User: My target is a CBS domain-containing protein, and I have a 94-residue minibinder for it.

Target sequence: MVLYASDIMRKYTKTFRPDTTAYEAAVVMAQDHVGFLIVEDETGIRGMVTEWDYINKIISKDLNPKNVRVEEIMNSPIISITPDTPTFKVAEIMSKNGIRRLPVMEKNKLVGVVTSRDILRAFKDYMDSISDIISRFGNL

Starting binder: HHDTPREKELKRILRVILPNLKILVKISKILLKFWKDNNESDEDKKIIKAAQLFIKALKLSIKLAKLLIIGGVDTTETFRQIKIVSDQLEAALN

The predicted pose of the binder on its target:
Amino acid sequence: MVLYASDIMRKYTKTFRPDTTAYEAAVVMAQDHVGFLIVEDETGIRGMVTEWDYINKIISKDLNPKNVRVEEIMNSPIISITPDTPTFKVAEIMSKNGIRRLPVMEKNKLVGVVTSRDILRAFKDYMDSISDIISRFGNL
Amino acid sequence: HHDTPREKELKRILRVILPNLKILVKISKILLKFWKDNNESDEDKKIIKAAQLFIKALKLSIKLAKLLIIGGVDTTETFRQIKIVSDQLEAALN
């Protein structure tokens, strides 16, 4: 519609090899303040791991994350968007698939992430710019 | 009432923008329902509050746009309310 994923996304390109341990990946996920990780190898994107996968597939099973590879807990196929995906479509995809974070892919590479908070902030910025236009014309 | 050239241009812009504001209400309600149905964390509660404030701001903005298109109507209170809700939304998003 008015805005695209590229207008609202946070640039983020870090991916992890399938044999990366869940422990190592969790450290990076915490350092980068992201709630997901993308698993990638020579064949392309393999899957996505979320914070819930750590709880559901590691902690609840009393496993040691140093002994678990990210490929063992990832979800496939991933649902992703492109930089030119309209924001309305991003919201529909999030709602229909129950996803709070969407990887943004371009030419089979991770280029960013869109979160629900990012969408709301972008919508507010759009509304603020409309208010500015009105103020300039109306001298209210 | 005679519209000035600036008023005519503002009305033209608002007529283009108004459908977009209505679409944003629809999208925001879909997201709000999703977040309410899946509310598990303090972050979810913050997003829900932000979405509620945003929908309120959007509805006020639609009202303002309609009043400005009509023309000759006092918009001061509507604009003041938008400012208040917008400030609350900025705080909720931080």
């Amino acid at each position: 519609m008015v805005l695209y994923a590229s207008d609202i996304m946070r640039k983020y390109t870090k991916t992890f090899r399938p044999d990366t341990t869940a422990y190592e990946a969790a450290v990076v996920m915490a350092q980068d303040h992201v709630g997901f990780l993308i698993v990638e190898d020579e064949t392309g994107i393999r899957g996505m791991v979320t914070e819930w996968d750590y709880i559901n597939k590691i902690i609840s099973k009393d496993l040691n994350p140093k002994n678990v590879r990210v490929e063992e807990i990832m979800n496939s196929p991933i649902i992703s968007i492109t930089p030119d995906t309209p924001t309305f479509k991003v919201a529909e995809i999030m709602s229909k698939n129950g996803i709070r974070r969407l990887p943004v892919m371009e030419k089979n590479k991770l280029v960013g992430v869109v979160t629900s908070r990012d969408i709301l902030r972008a919508f507010k910025d759009y509304m603020d710019s409309i208010s500015d236009i009105i103020s300039r014309f109306g001298n209210l | 009432h005679h519209d000035t050239p600036r008023e005519k241009e503002l009305k033209r812009i608002l007529r283009v923008i108004l459908p977009n504001l209505k679409i944003l209400v629809k999208i925001s309600k879909i997201l709000l329902k999703f977040w309410k149905d899946n509310n598990e964390s303090d972050e979810d509660k913050k997003i829900i509050k932000a979405a509620q404030l945003f929908i309120k701001a959007l509805k006020l903005s639609i009202k303002l746009a309609k009043l400005l298109i009509i023309g000759g109507v006092d918009t001061t209170e509507t604009f003041r309310q938008i400012k208040i809700v917008s400030d609350q939304l900025e705080a909720a998003l931080n």

What is the site like?

Expert: It is mostly helical, with a hydrophobic strip formed by target L120, F123, Y126, M127, I130, I134 and F137. Target F88 and A91 lie alongside, and R100, R117 and K124 provide a charged rim. All three binder helices contact the site. None of these binders has been made or assayed, so every structure and binding effect is a prediction.

User: With the starting binder as the template, what does E9W+I30Y do?

Expert: Both positions are in helix 1, where E9 rests against target F137 and I30 grazes target S95. Predicted affinity decreases. The variant cannot be placed reliably on the target, so contacts do not explain the loss, and neither substitution can be singled out.

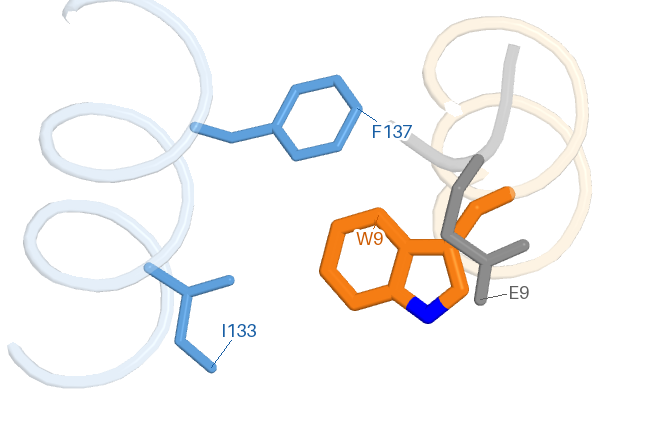
E9W near target I133 and F137, with the old side chain gray, the new one orange and target residues blue. The close-ups each come from a single predicted structure, whose polar contacts are dashed; the discussion ignores those that don't recur across predictions.

User: What about S28R?

Expert: S28, in helix 1, lightly touches target F123. Arginine brings a large predicted loss. No dependable binding geometry emerges, but a long, charged side chain plausibly fits poorly beside that hydrophobic ring.

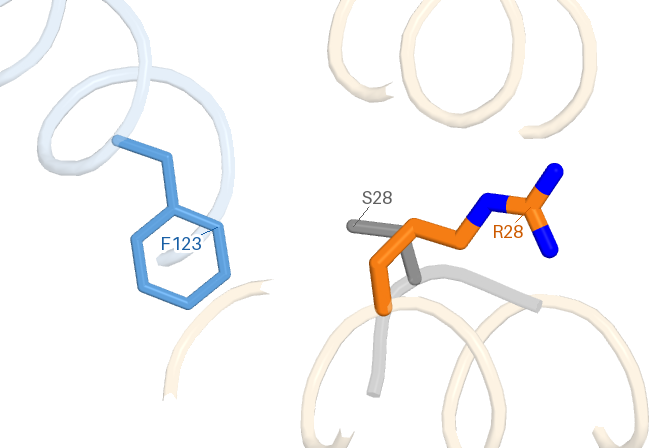
S28R beside target F123.

User: And S61Y?

Expert: S61, in helix 2, only just reaches target M127. This is a predicted gain, and the variant becomes the template. Y61 lies against target M127, I130 and S131, probably filling space that serine leaves empty. Binder L21, I30 and F79 also gain contacts with target I130, A91 and I134, respectively, while binder E90 loses its packing against target K124.

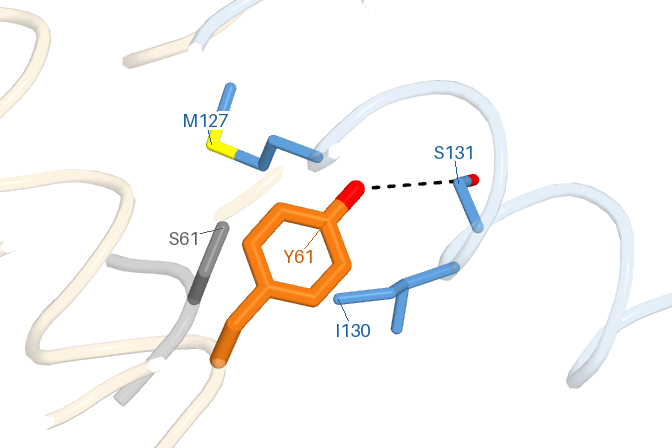
S61Y with target M127, I130 and S131.

User: How does L21R fare?

Expert: L21, in helix 1, sits against target I130. Predicted affinity decreases sharply, so leucine stays. The modelled complex is too uncertain to read, though burying a charge on the hydrophobic strip is a likely cost.

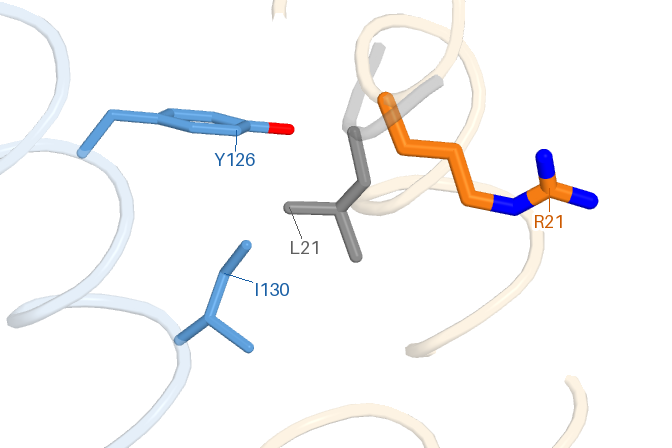
L21R near target Y126 and I130.

User: What happens with L24H?

Expert: L24, in helix 1, contacts target F123 and Y126. Predicted affinity is about the same, and the template keeps leucine. Histidine meets both rings, which may be why it can stand in. Binder E90 and L93 add packing against target K124 and L120, respectively, without evident benefit.

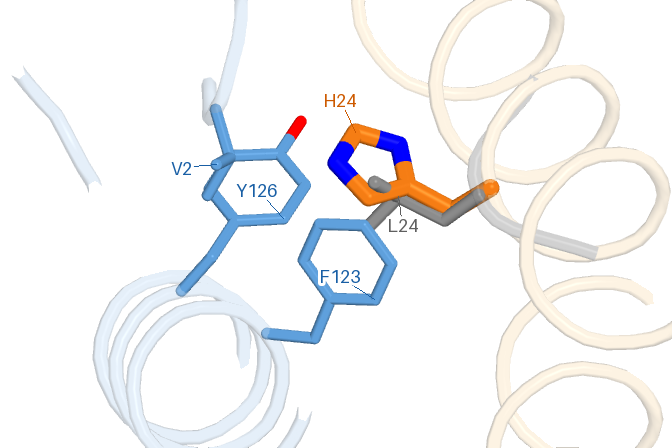
L24H with target V2, F123 and Y126.

User: And N20F?

Expert: N20, in helix 1, touches target M1 and hydrogen-bonds to target Y126. The result is a predicted loss. Phenylalanine only brushes those residues and cannot form the hydrogen bond, which may account for the difference. Binder A51 gains contact with target L120, but binder L58 and L68 lose theirs with target M127 and I134.

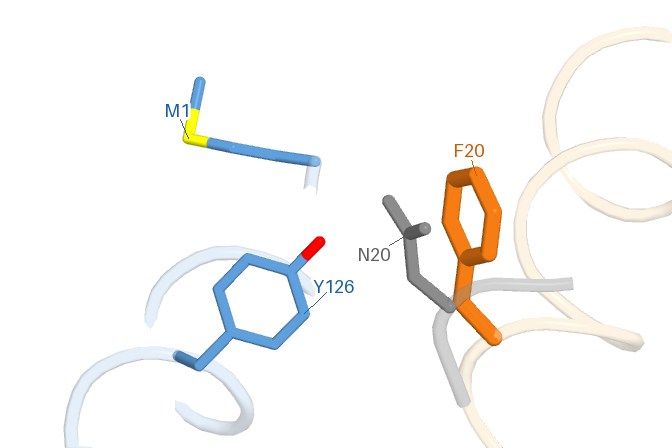
N20F beside target M1 and Y126.

User: What does W35H do?

Expert: W35, late in helix 1, hydrogen-bonds to target S116 and presses against both S116 and L120. Predicted affinity increases greatly, and H35 joins Y61 in the template. Histidine keeps the S116 interactions but gives up L120. Binder L31 now reaches both of those residues, and binder E40 forms a salt bridge with target R100. The smaller ring probably lets its neighbours settle closer while preserving the hydrogen bond.

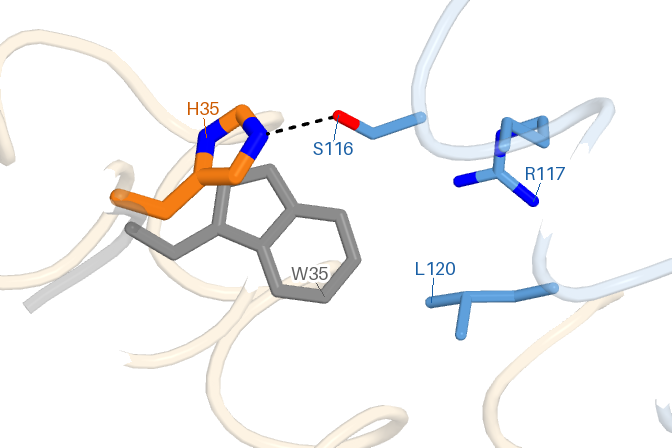
W35H with target S116, R117 and L120.

User: What about L24H on this template?

Expert: L24 still lies against target F123 and Y126. Again there is no appreciable predicted change, and leucine stays. Histidine retains both partners, suggesting that its flat ring is an adequate packing surface in either background.

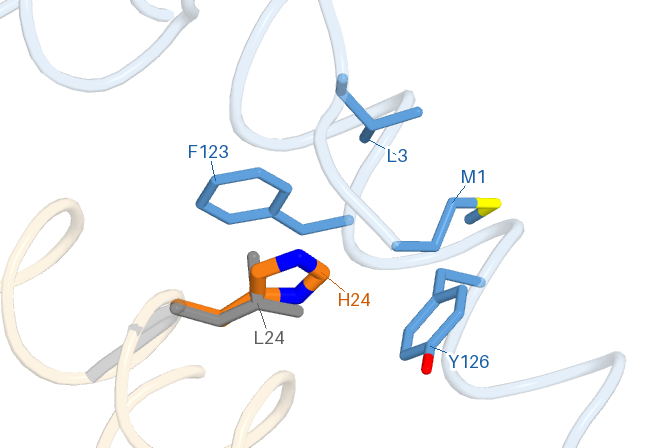
L24H among target M1, L3, F123 and Y126.

User: How about N38S+F79W?

Expert: N38, in the loop after helix 1, hydrogen-bonds through its backbone to target R100, and F79, in helix 3, contacts target I134. Predicted affinity holds level, so neither substitution is kept. S38 also hydrogen-bonds to R100, while W79 keeps I134 and adds target S131. Both seem to do much the same jobs as the residues they replace.

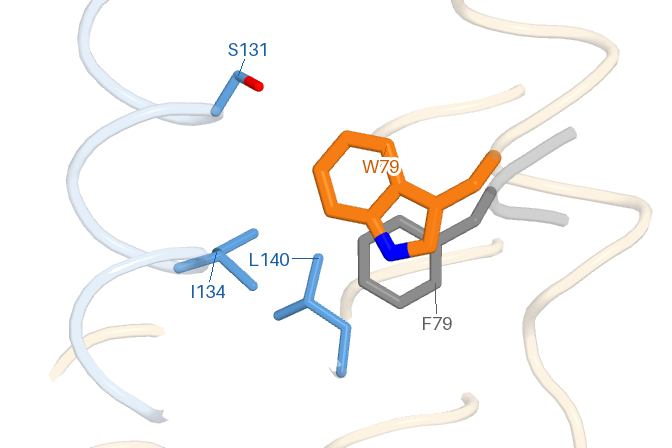
F79W near target S131, I134 and L140.

User: And Y61W?

Expert: Y61 covers target M127, I130 and S131 from helix 2. There is neither a predicted gain nor a loss, and tyrosine remains. Tryptophan extends that coverage to target I134, but binder L68 and F79 lose I134, and binder L21 loses I130. The bigger ring may simply take over surface from its neighbours.

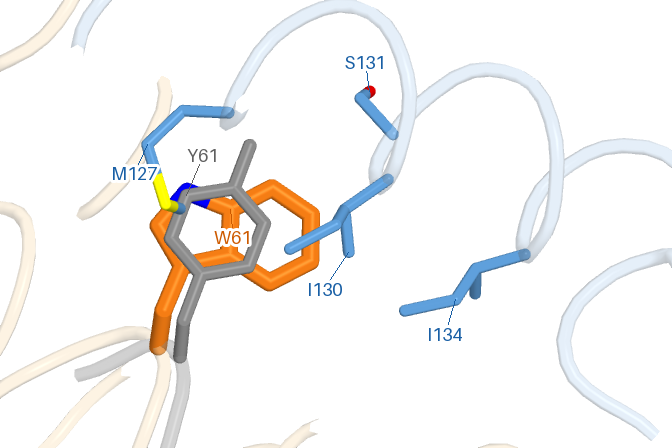
Y61W with target M127, I130, S131 and I134.

User: What happens with R6M?

Expert: R6, early in helix 1, hydrogen-bonds to the backbone of target R136 and leans on target F137. Predicted affinity is essentially unchanged, as is the template. Methionine keeps F137 and adds target L140 while losing the hydrogen bond, which may therefore contribute little.

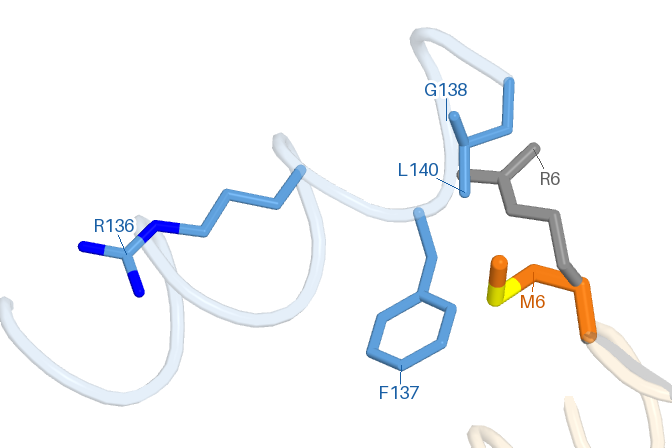
R6M near target R136, F137, G138 and L140.

User: How does N20H compare?

Expert: N20 has its contact with target M1 and its hydrogen bond to target Y126. The variant matches the template in predicted affinity and is not adopted. Histidine preserves both interactions, although binder F34 loses target M94. Set beside N20F, this suggests that a ring is acceptable here if it can hydrogen-bond.

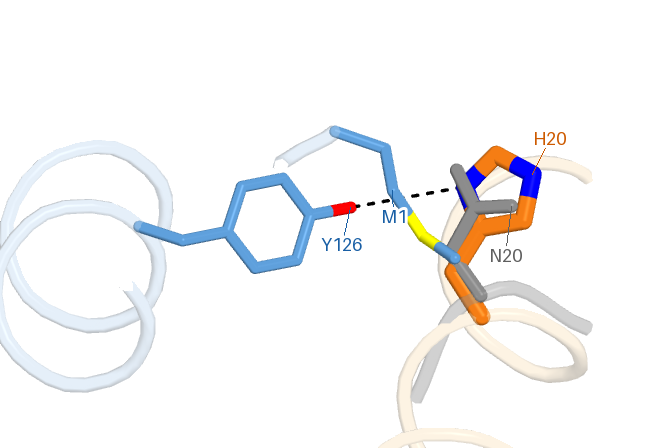
N20H beside target M1 and Y126.

User: What about F34L+L93V?

Expert: F34, in helix 1, contacts target M94, S95, G98, I99 and R100. L93, in helix 3, contacts target L120, R121 and K124, and its backbone hydrogen-bonds to target R117. Predicted affinity stays about level, and the template stands. L34 retains only M94 and G98, and V93 only the backbone bond. Binder H35 and D44 now pack against R100, which might compensate, but the contacts do not fully explain the tolerance.

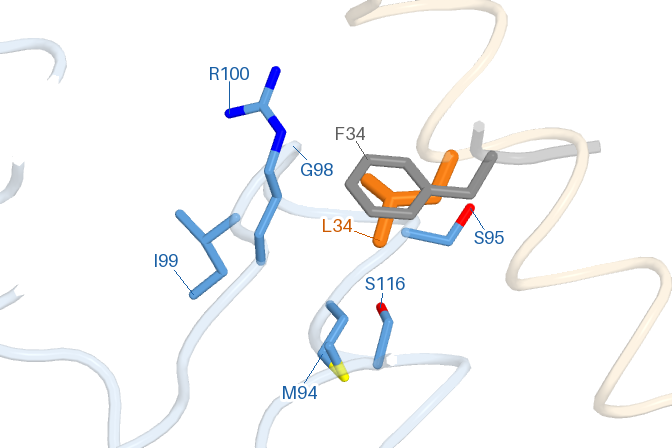
F34L with target M94, S95, G98, I99, R100 and S116.

User: And L68M?

Expert: L68, in helix 2, touches target I134. The substitution is predicted to be neutral and is not carried forward. Methionine makes the same contact, so either hydrophobic side chain appears to serve.

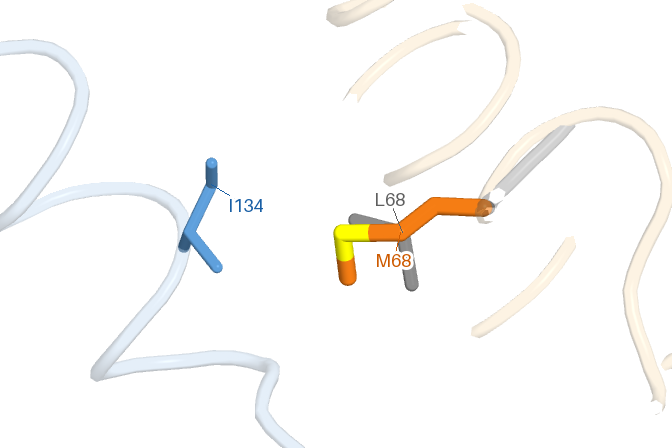
L68M beside target I134.

User: What does I27T+F54A do?

Expert: I27, in helix 1, contacts target T87, F88 and F123, while F54, in helix 2, lies against target L120, F123, K124 and M127. Together the substitutions give a predicted gain, and both enter the template. T27 keeps F88 and F123, whereas A54 only skims L120 and M127.

Elsewhere, binder L21 reaches target Y126, binder Y61 trades packing for a hydrogen bond with target S131, and binder S86 hydrogen-bonds to target K124. Binder F34 and I47 lose target M94 and L120, respectively. Less bulk may let the helices seat more comfortably, but neither substitution can be credited alone.

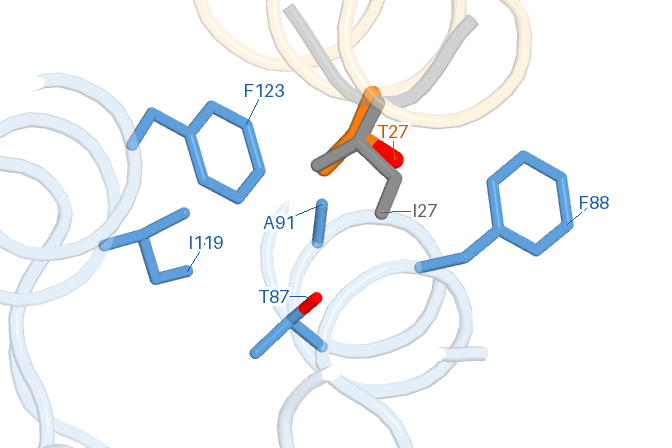
I27T among target T87, F88, A91, I119 and F123.

User: How about R6D+F79M?

Expert: R6 bonds to the target R136 backbone and touches target F137, and F79 meets target I134. Predicted affinity shows no real change, so the template keeps both residues. D6 holds only the F137 contact, and M79 has no persistent target partner. Neither the arginine's hydrogen bond nor the ring at position 79 seems essential.

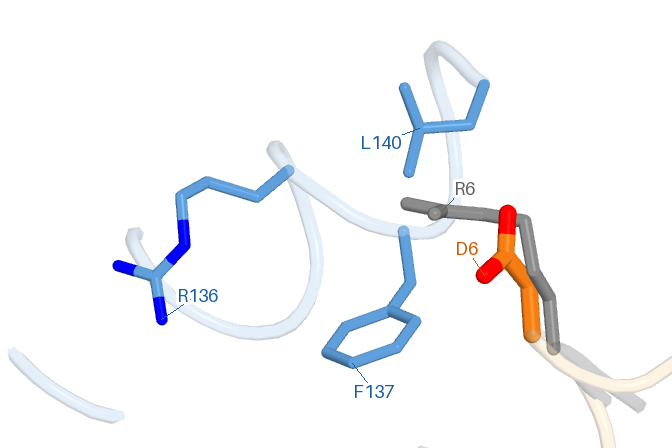
R6D near target R136, F137 and L140.

User: And T27Y?

Expert: T27 rests against target F88 and F123. With tyrosine, predicted affinity decreases, so threonine stays. Y27 touches the same residues, but binder K26 loses F88, and binder I30 loses target F88 and E92. Although binder E90 gains packing against target K124, the bulky ring probably pushes this part of helix 1 away from the target.

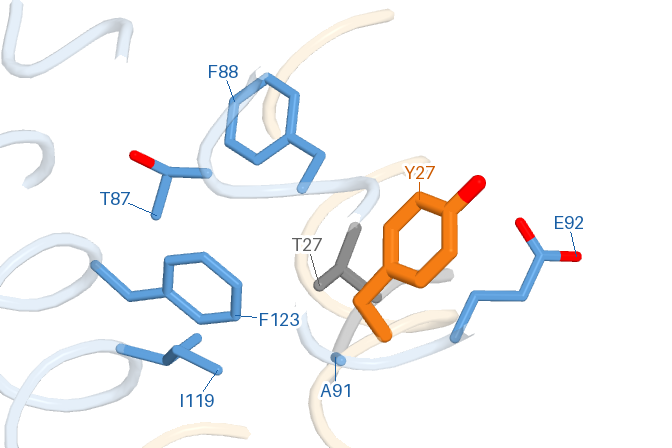
T27Y with target T87, F88, A91, E92, I119 and F123.

User: Which design comes out best overall?

Expert: The template carrying I27T+W35H+F54A+S61Y does, with a large predicted gain over the start and a confidently modelled interface.

Its sequence is: HHDTPREKELKRILRVILPNLKILVKTSKILLKFHKDNNESDEDKKIIKAAQLAIKALKLYIKLAKLLIIGGVDTTETFRQIKIVSDQLEAALN

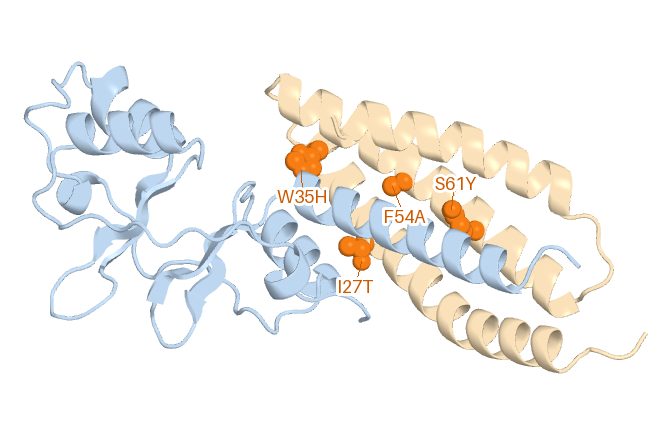
The whole final complex, with the target pale blue, the binder pale orange and the side chains that differ from the start as orange spheres.

User: What does this target want from a binder?

Expert: The predictions favor a hydrophobic face along the target's strip from L120 to F137, supplied by binder L10, I13, L14, I17, L21, L24 and L31 in helix 1 and L58, Y61, L64 and L68 in helix 2. At binder position 61 they prefer a large aromatic to serine, with tyrosine and tryptophan about equal.

They also favor hydrogen-bonding side chains of suitable size: histidine over tryptophan at binder position 35, facing target S116, and asparagine or histidine at 20, facing target Y126. The small T27 and A54 are favored as a pair. At the rim, binder E40 and D44 form modelled salt bridges with target R100, binder E43 with target R117, and binder E90 with target K124, though no variant tests those acids. Binder positions 6, 24, 34, 38, 68, 79 and 93 tolerate the substitutions tried.

The predictions weigh most heavily against arginine at binder positions 21 and 28, beside the hydrophobic strip. They also disfavor phenylalanine at 20, tyrosine at 27 and the combination E9W+I30Y. Added bulk appears to help only where there is room for it, and more contacts need not mean higher predicted affinity.